# Nanobody replacements at a methionine-rich site on a rhodanese-like protein

The most distinctive residue of this site was a methionine on a helix, with a greasy patch on one side and arginines on the other. It belonged to the target, a rhodanese-like domain-containing protein from Fulvivirga, and the binder was a nanobody of 115 residues. All structures and binding outcomes here came from computation, with nothing measured at the bench.

Target sequence: MNSREFVELYNSTPFAILLDVRTEKEFKLEALKGALNIPSTQLDELKKLDKSKSYFIHCRMGGRSAMVSMIMAQEGFSHIYNLNEEFSKLQAQSIDGDLRARKAS

Starting nanobody: QVQLQESGGGLVQAGGSLRLSCAASGSISSDYDSTWYRQAPGKQREWVATMLSNRNTYYASSVEGRFTLSRDNAKNTVYLQMNSLKPEDTAVYYCNLESEDDGYWGQGTQVTVSS

Numbering runs sequentially along each chain, without an antibody scheme. That methionine was the target's Met67, and the nanobody's Thr50 initially rested on it. Framework residues Tyr37, Arg45 and Trp47 covered the target's Met70, Ile71 and Gln74. CDR2 faced Thr41, Leu43 and Asp44, while an acidic CDR3 reached toward Arg60, Gly63 and Arg64.

Each mutant was compared with the parent, meaning the best design up to that point. Replacements always refer to the nanobody.

## The loops around the target's Met67

The first mutant combined Asn56 to Lys in CDR2 with Glu98 to Leu and Ser99 to Tyr in CDR3, and it showed a gain in predicted affinity. Asn56 had made no lasting contact, whereas Lys56 formed a salt bridge with the target's Asp44. Glu98 had packed only against Gly63, but Leu98 also reached Arg64 and Met67, a sensible setting for a hydrocarbon side chain. Tyr99 gave up serine's faint contact with Arg64.

Nearby, the nanobody's Asp101 gained a salt bridge to Arg64, and Glu100 no longer pressed against the target's like-charged Glu26. Credit could not be divided among the replacements, and all three were carried forward.

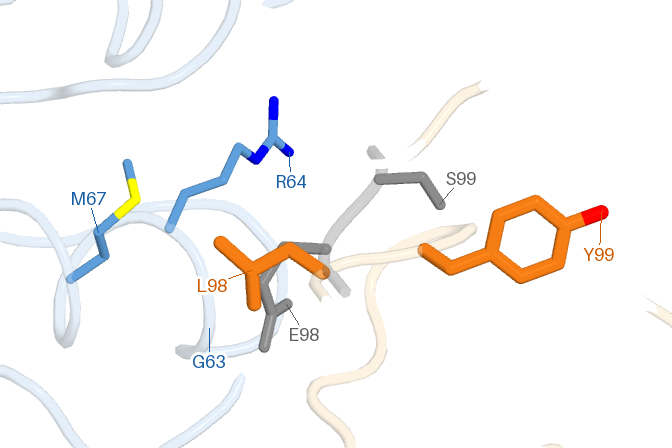
Glu98 to Leu and Ser99 to Tyr beside the target's Gly63, Arg64 and Met67, with old side chains in gray, new ones in orange and target residues in blue. Throughout, dashed lines are the polar contacts of just the one model drawn; the text counts only contacts that most of the models share.

After Asp33 to Thr in CDR1, plus Glu100 to Arg and Gly103 to Ser in CDR3, the nanobody was predicted to hold the target more tightly than the parent did. None of the old residues had a stable contact, and neither did Arg100. Thr33 just brushed the target's Met67 and Ser103 brushed Gly63, while Trp47 stopped packing against Gln74. Removing a carboxylate near the methionine may have helped, but these contacts explained little. This mutant became the parent.

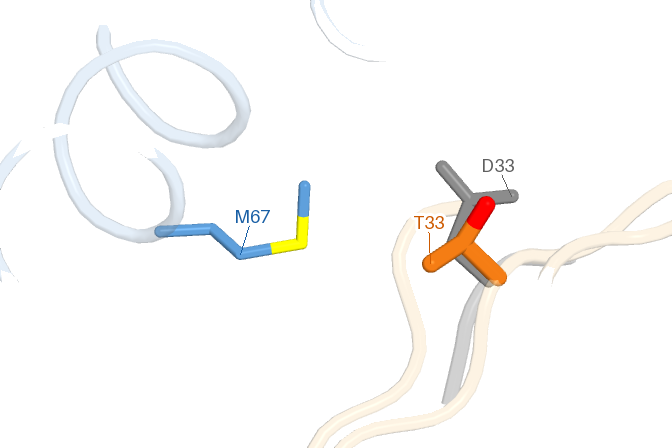
Asp33 to Thr, shown with the target's Met67.

Between the parent and the Thr50 to Tyr mutant in CDR2, the better predicted binder was the parent, by a wide margin. The threonine had been lightly touching the target's Leu43, Met67 and Ile71. Tyrosine packed against Leu43 and Met67 and hydrogen bonded to the backbone of Ser40. That looked attractive on paper, so my inference is that the ring was too bulky for the middle of the interface.

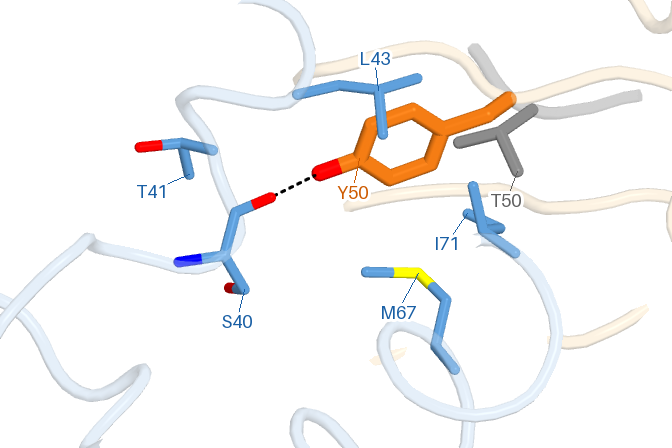
Thr50 to Tyr among the target's Ser40, Thr41, Leu43, Met67 and Ile71.

## CDR2 and CDR3 at the flanks

Combining Tyr58 to Phe in CDR2 with Leu98 to Asp and Arg100 to Leu in CDR3 gave a large loss in predicted affinity. No reliable pose emerged, so new contacts could not be read. In the parent, Tyr58 lay against the target's Leu43 and Asp44, and Arg100 had no regular partner. Putting a charge where Leu98 had met Met67 was a plausible culprit, though it was not tested alone.

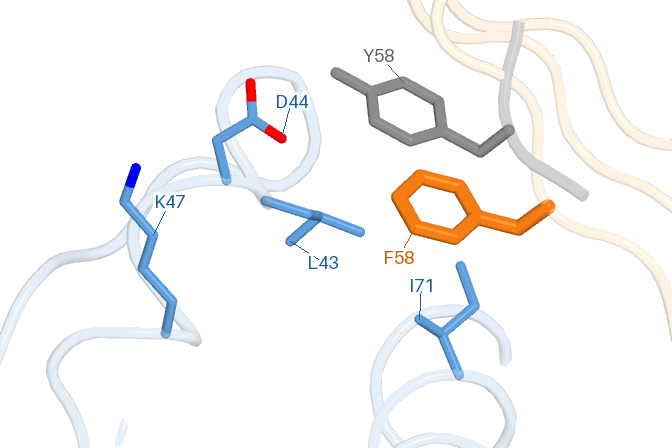
Tyr58 to Phe, with the target's Leu43, Asp44, Lys47 and Ile71.

With Thr33 to Asn, Leu52 to Glu and Asp101 to Gln, one replacement in each CDR, the modelled grip was much looser than the parent's. The pose shifted, and Asn33 grazed the target's Leu43 instead of Met67. Leu52 had packed on Thr41, while Glu52 lay on Leu43 and paired with Lys47, at the price of approaching the negative Asp44.

Asp101, though close to the like-charged Glu26, had packed against Arg60 and Met61 and formed a salt bridge with Arg64. Neutral Gln101 kept none of this, and Leu98 came away from Gly63 and Met67. The new ion pair apparently could not make up for these losses.

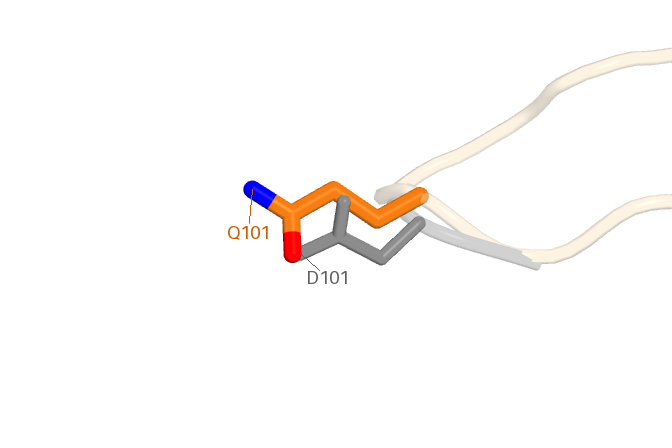
Asp101 to Gln, with the old binder overlaid on the new pose and no target residue near enough to draw.

## The centre of the binding face and the CDR2 turn

Set against the Thr35 to Leu mutant, altered at the end of CDR1, the parent was the better predicted binder. Thr35 had only skimmed the target's Met67. Leucine packed against it properly, but Asp101 lost its packing on Arg60. As at position 50, extra bulk over the methionine may have compromised the fit elsewhere.

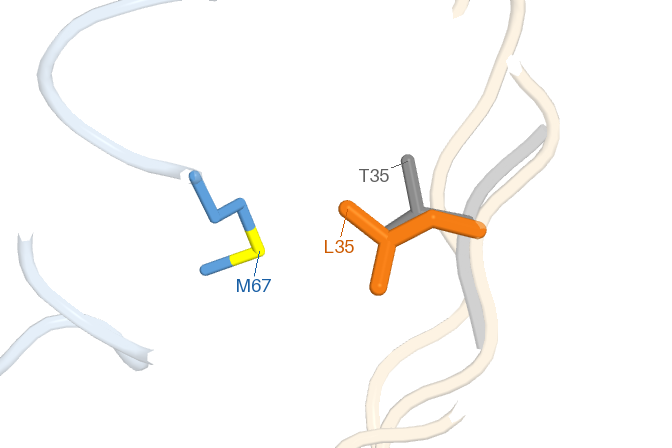
Thr35 to Leu next to the target's Met67.

The mutant carrying Thr50 to Val, Lys56 to Tyr and Leu98 to Trp showed a loss in computed affinity. Val50 packed on the target's Met67 where threonine had touched lightly, but Tyr56 had no contact to replace the salt bridge with Asp44. Trp98 left Gly63 and Met67 and lay against Thr23, Thr41 and Arg64.

The pose shifted, bringing Thr33 onto Thr41, Trp47 onto Met67 and Tyr58 onto Ile71. In exchange, Tyr37 left Met70, Tyr58 left Asp44, and Trp47 lost its backbone hydrogen bond to Gln74. The indole may have been too large for leucine's place.

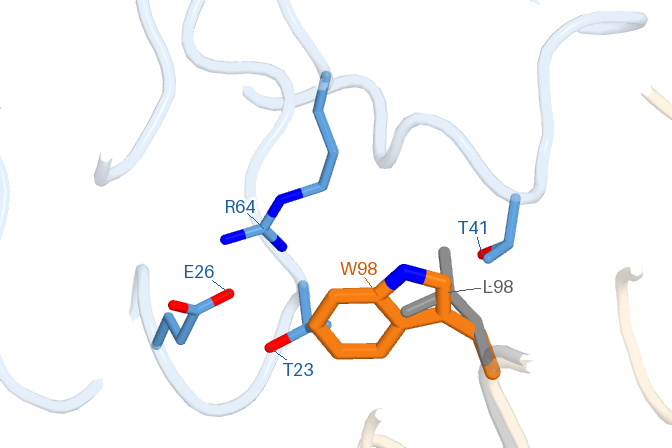
Leu98 to Trp with the target's Thr23, Glu26, Thr41 and Arg64, the old binder overlaid on the new pose.

After Ser53 to Ala in CDR2, the nanobody was expected to bind more tightly than the parent. Neither residue made a persistent contact with the target, so the contacts offered no explanation. An effect on the loop's own shape was possible. Ala53 was kept in the new parent.

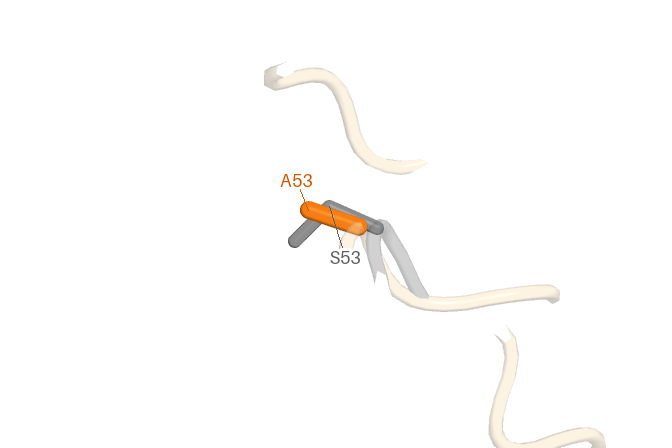
Ser53 to Ala, with no target residue within drawing range.

## The Asp44 side and the arginine side

Given the choice between the parent and a mutant with Leu52 to Glu, Tyr58 to His and Asp101 to Ser, the prediction favored the parent. Glu52 packed on the target's Thr41 as leucine had. His58 kept Leu43 but lost Asp44, and Thr50 picked up packing on Leu43. Asp101 had by now been forming salt bridges with both Arg60 and Arg64, whereas Ser101 managed only a hydrogen bond to Arg64. A neutral hydroxyl was probably a poor substitute beside these positive charges.

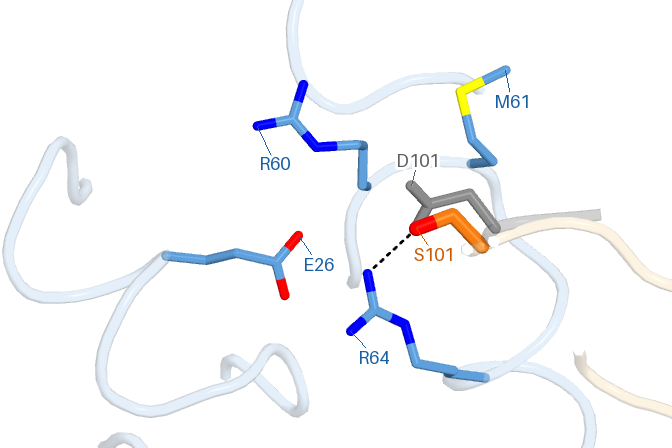
Asp101 to Ser, with the target's Glu26, Arg60, Met61 and Arg64.

Three CDR3 replacements, Leu98 to Gly, Asp101 to Leu and Ser103 to Asp, together produced a steep drop in predicted affinity. The nanobody adopted a different pose. Gly98 grazed the target's Thr41, Leu101 grazed Glu24 and Gln42, and Asp103 grazed Thr23 and Thr41 instead of Gly63. Without leucine's packing at 98 or aspartate's charge at 101, the loop seemed to have little holding it in place.

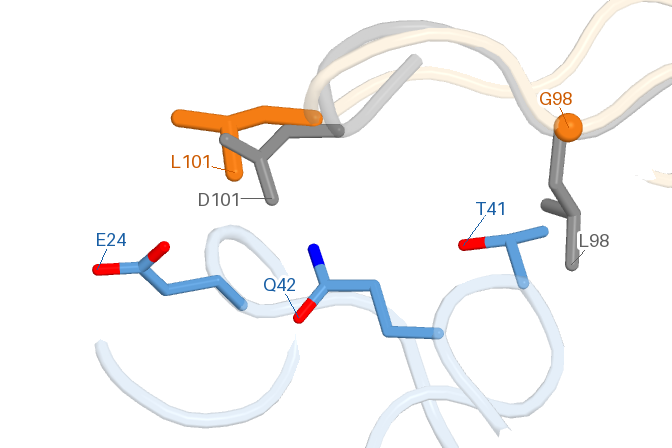
Asp101 to Leu and Leu98 to Gly with the target's Glu24, Thr41 and Gln42, the old binder overlaid on the new pose.

After Tyr58 to Trp alone, the predicted hold on the target was far weaker than the parent's. Tryptophan retained the packing on the target's Leu43 and Asp44 and even added a hydrogen bond to Asp44. Across the interface, however, Leu98 lost Met67. The larger ring may have disturbed how the nanobody was seated.

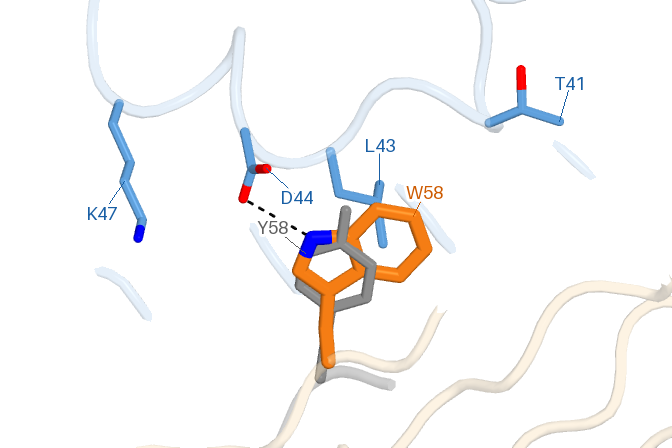
Tyr58 to Trp beside the target's Thr41, Leu43, Asp44 and Lys47.

Of the parent and the mutant with Thr35 to Trp, Lys56 to His and Tyr58 to Ser, the parent was by far the better modelled binder. The mutant could not be placed with confidence. It had put a large ring where threonine skimmed the target's Met67, and removed both the lysine paired with Asp44 and the ring covering Leu43. Any of these could have contributed.

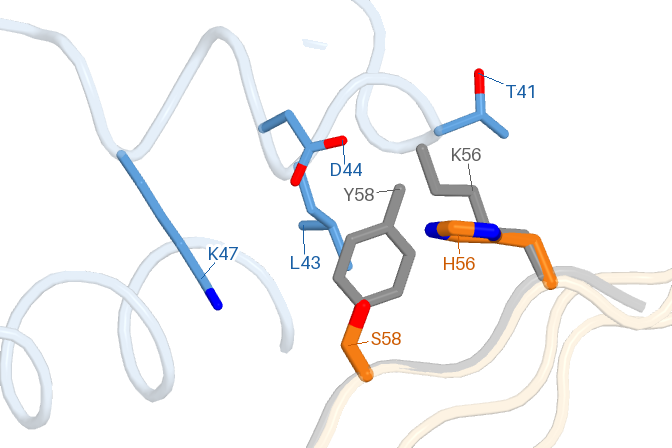
Tyr58 to Ser and Lys56 to His, overlaid on the parent's pose, with the target's Thr41, Leu43, Asp44 and Lys47.

Thr35 to Val, Asp101 to Thr and Ser103 to Asp, taken together, caused a large loss in computed affinity. Val35 packed more fully on the target's Met67 than threonine had, but in a different pose. Thr101 merely brushed Thr23, and Asp103 lost serine's light touch on Gly63. A carboxylate two positions along did not take over the salt bridges to the arginines.

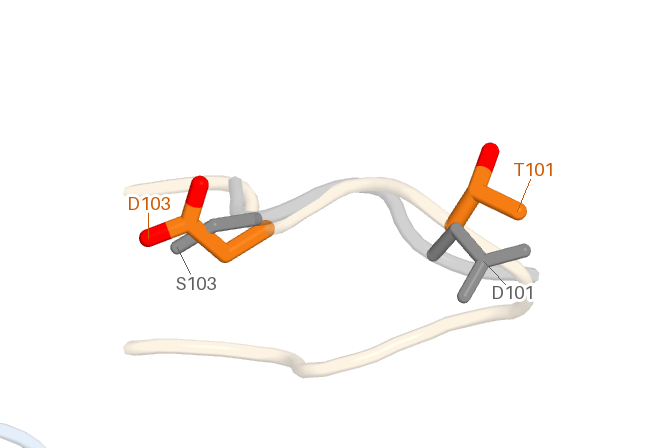
Asp101 to Thr and Ser103 to Asp, with the old binder overlaid on the new pose and no target residue close enough to show.

After Tyr58 to Phe on its own, the nanobody was predicted to bind about as tightly as the parent, which was retained. Phe58 kept the target's Leu43 and let go of Asp44, while Thr50 gained packing on Leu43. The hydroxyl therefore looked dispensable, and the earlier triple mutant containing Phe58 probably owed its loss to its other replacements.

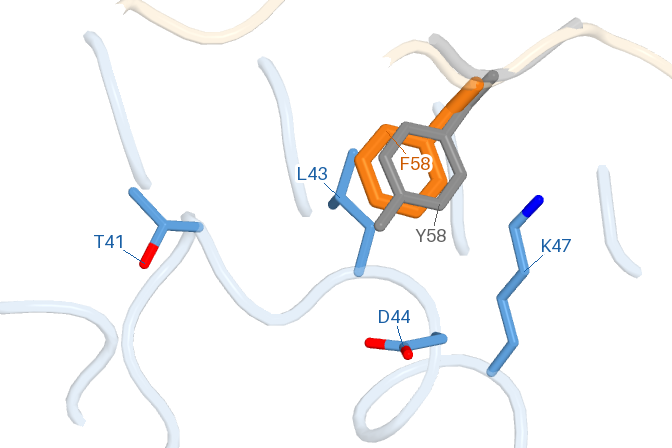
Tyr58 to Phe beside the target's Thr41, Leu43, Asp44 and Lys47.

## CDR3 against Arg60 and Arg64

Between the parent and a mutant with Leu52 to Thr, Asp101 to Glu and Ser103 to Asn, the parent was the much stronger predicted binder. Thr52 still packed on the target's Thr41, and Asn103 still brushed Gly63. Glu101 kept the packing on Arg60 and Met61 and the salt bridge to Arg60, and it was clear of Glu26, but it lost Arg64.

Tyr58 gained a hydrogen bond to the backbone of Leu43, while Lys56 lost Asp44 and Leu98 lost Met67. Side-chain length at 101 may have mattered along with charge, although it was not isolated.

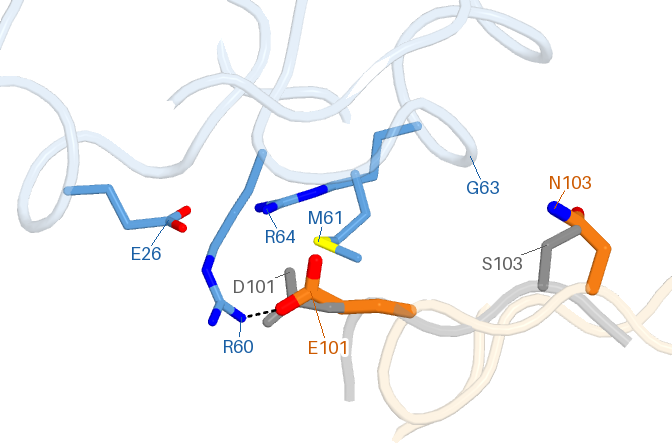
Asp101 to Glu and Ser103 to Asn, with the target's Glu26, Arg60, Met61, Gly63 and Arg64.

The combination of Tyr58 to Phe, Leu98 to Phe and Asp101 to Glu showed a large loss in predicted affinity. It gave no trustworthy pose. Since Phe58 was tolerated alone, suspicion fell on CDR3, where a rigid ring replaced the leucine on the target's Gly63, Arg64 and Met67, and a longer acid replaced the aspartate bridging the arginines.

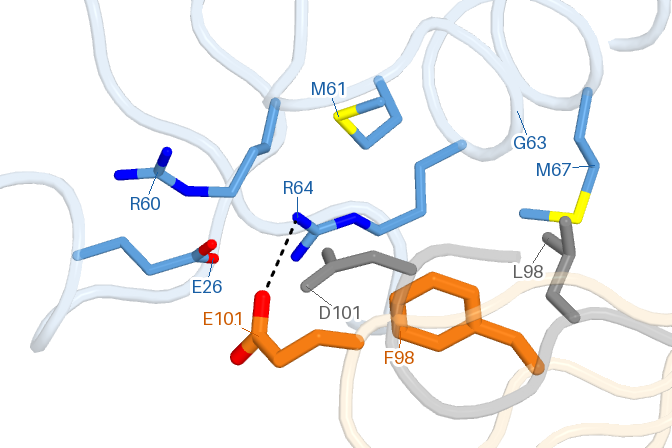
Asp101 to Glu and Leu98 to Phe, with the target's Glu26, Arg60, Met61, Gly63, Arg64 and Met67.

After Lys56 to Ser, Leu98 to Asp and Asp101 to Leu, the expected grip was much looser than the parent's. Again there was no dependable pose. The lysine that paired with the target's Asp44 was gone, and CDR3 had its chemistry reversed, with a charge at the position facing Met67 and a hydrocarbon at the one facing the arginines.

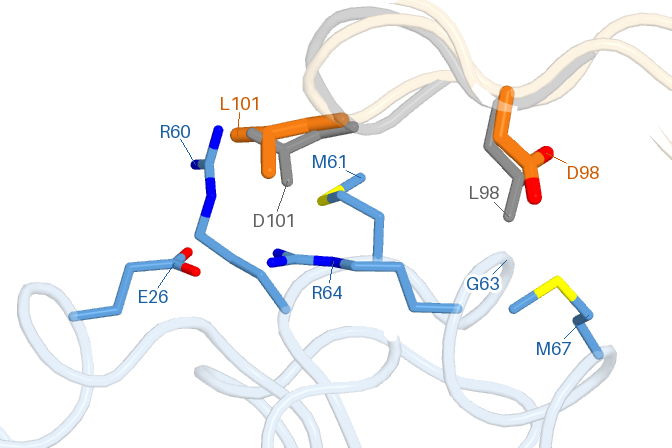
Asp101 to Leu and Leu98 to Asp, overlaid on the parent's pose, with the target's Glu26, Arg60, Met61, Gly63, Arg64 and Met67.

## What the target wants from a binder

The best design overall was the Ser53 to Ala mutant, which also carried Thr33, Lys56, Leu98, Tyr99, Arg100 and Ser103. It was predicted to bind far better than the starting nanobody, with a confidently modelled interface.

Final sequence: QVQLQESGGGLVQAGGSLRLSCAASGSISSDYTSTWYRQAPGKQREWVATMLANRKTYYASSVEGRFTLSRDNAKNTVYLQMNSLKPEDTAVYYCNLLYRDDSYWGQGTQVTVSS

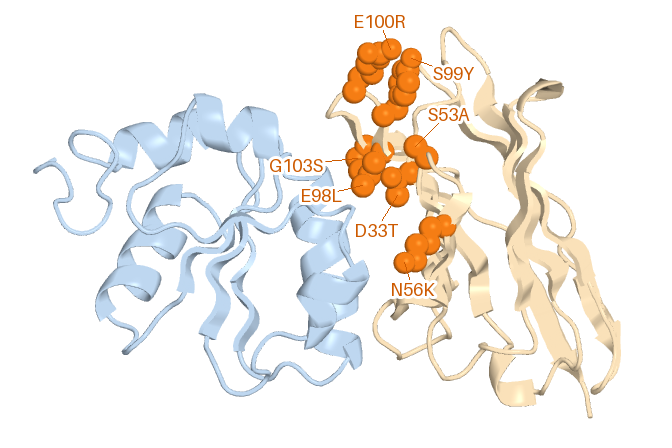
The whole final complex, with the target in pale blue, the nanobody in pale orange and side chains that differ from the start as orange spheres.

The predictions favored a snug hydrophobic centre. The nanobody's Leu98 covered the target's Gly63, Arg64 and Met67, with Thr33 also on Met67. Framework Tyr37 and Trp47 covered Met70, and Trp47 added Ile71 and a backbone hydrogen bond to Gln74. In CDR2, Leu52 rested on Thr41, and Leu43 was best met by tyrosine or phenylalanine at 58.

They also favored a complementary charge on each flank: Lys56 for the target's Asp44, and the short Asp101 for Arg60 and Arg64, despite nearby Glu26. Every mutant that replaced Lys56, Leu98 or Asp101 fared worse, although each carried other replacements too.

The clearest thing to avoid was extra bulk. Leucine at 35, tyrosine at 50 and tryptophan at 58 each added a local contact yet lowered predicted affinity on its own. The predictions favored keeping the small threonines at 35 and 50, a single ring at 58, and an uncharged, medium-sized aliphatic side chain at 98.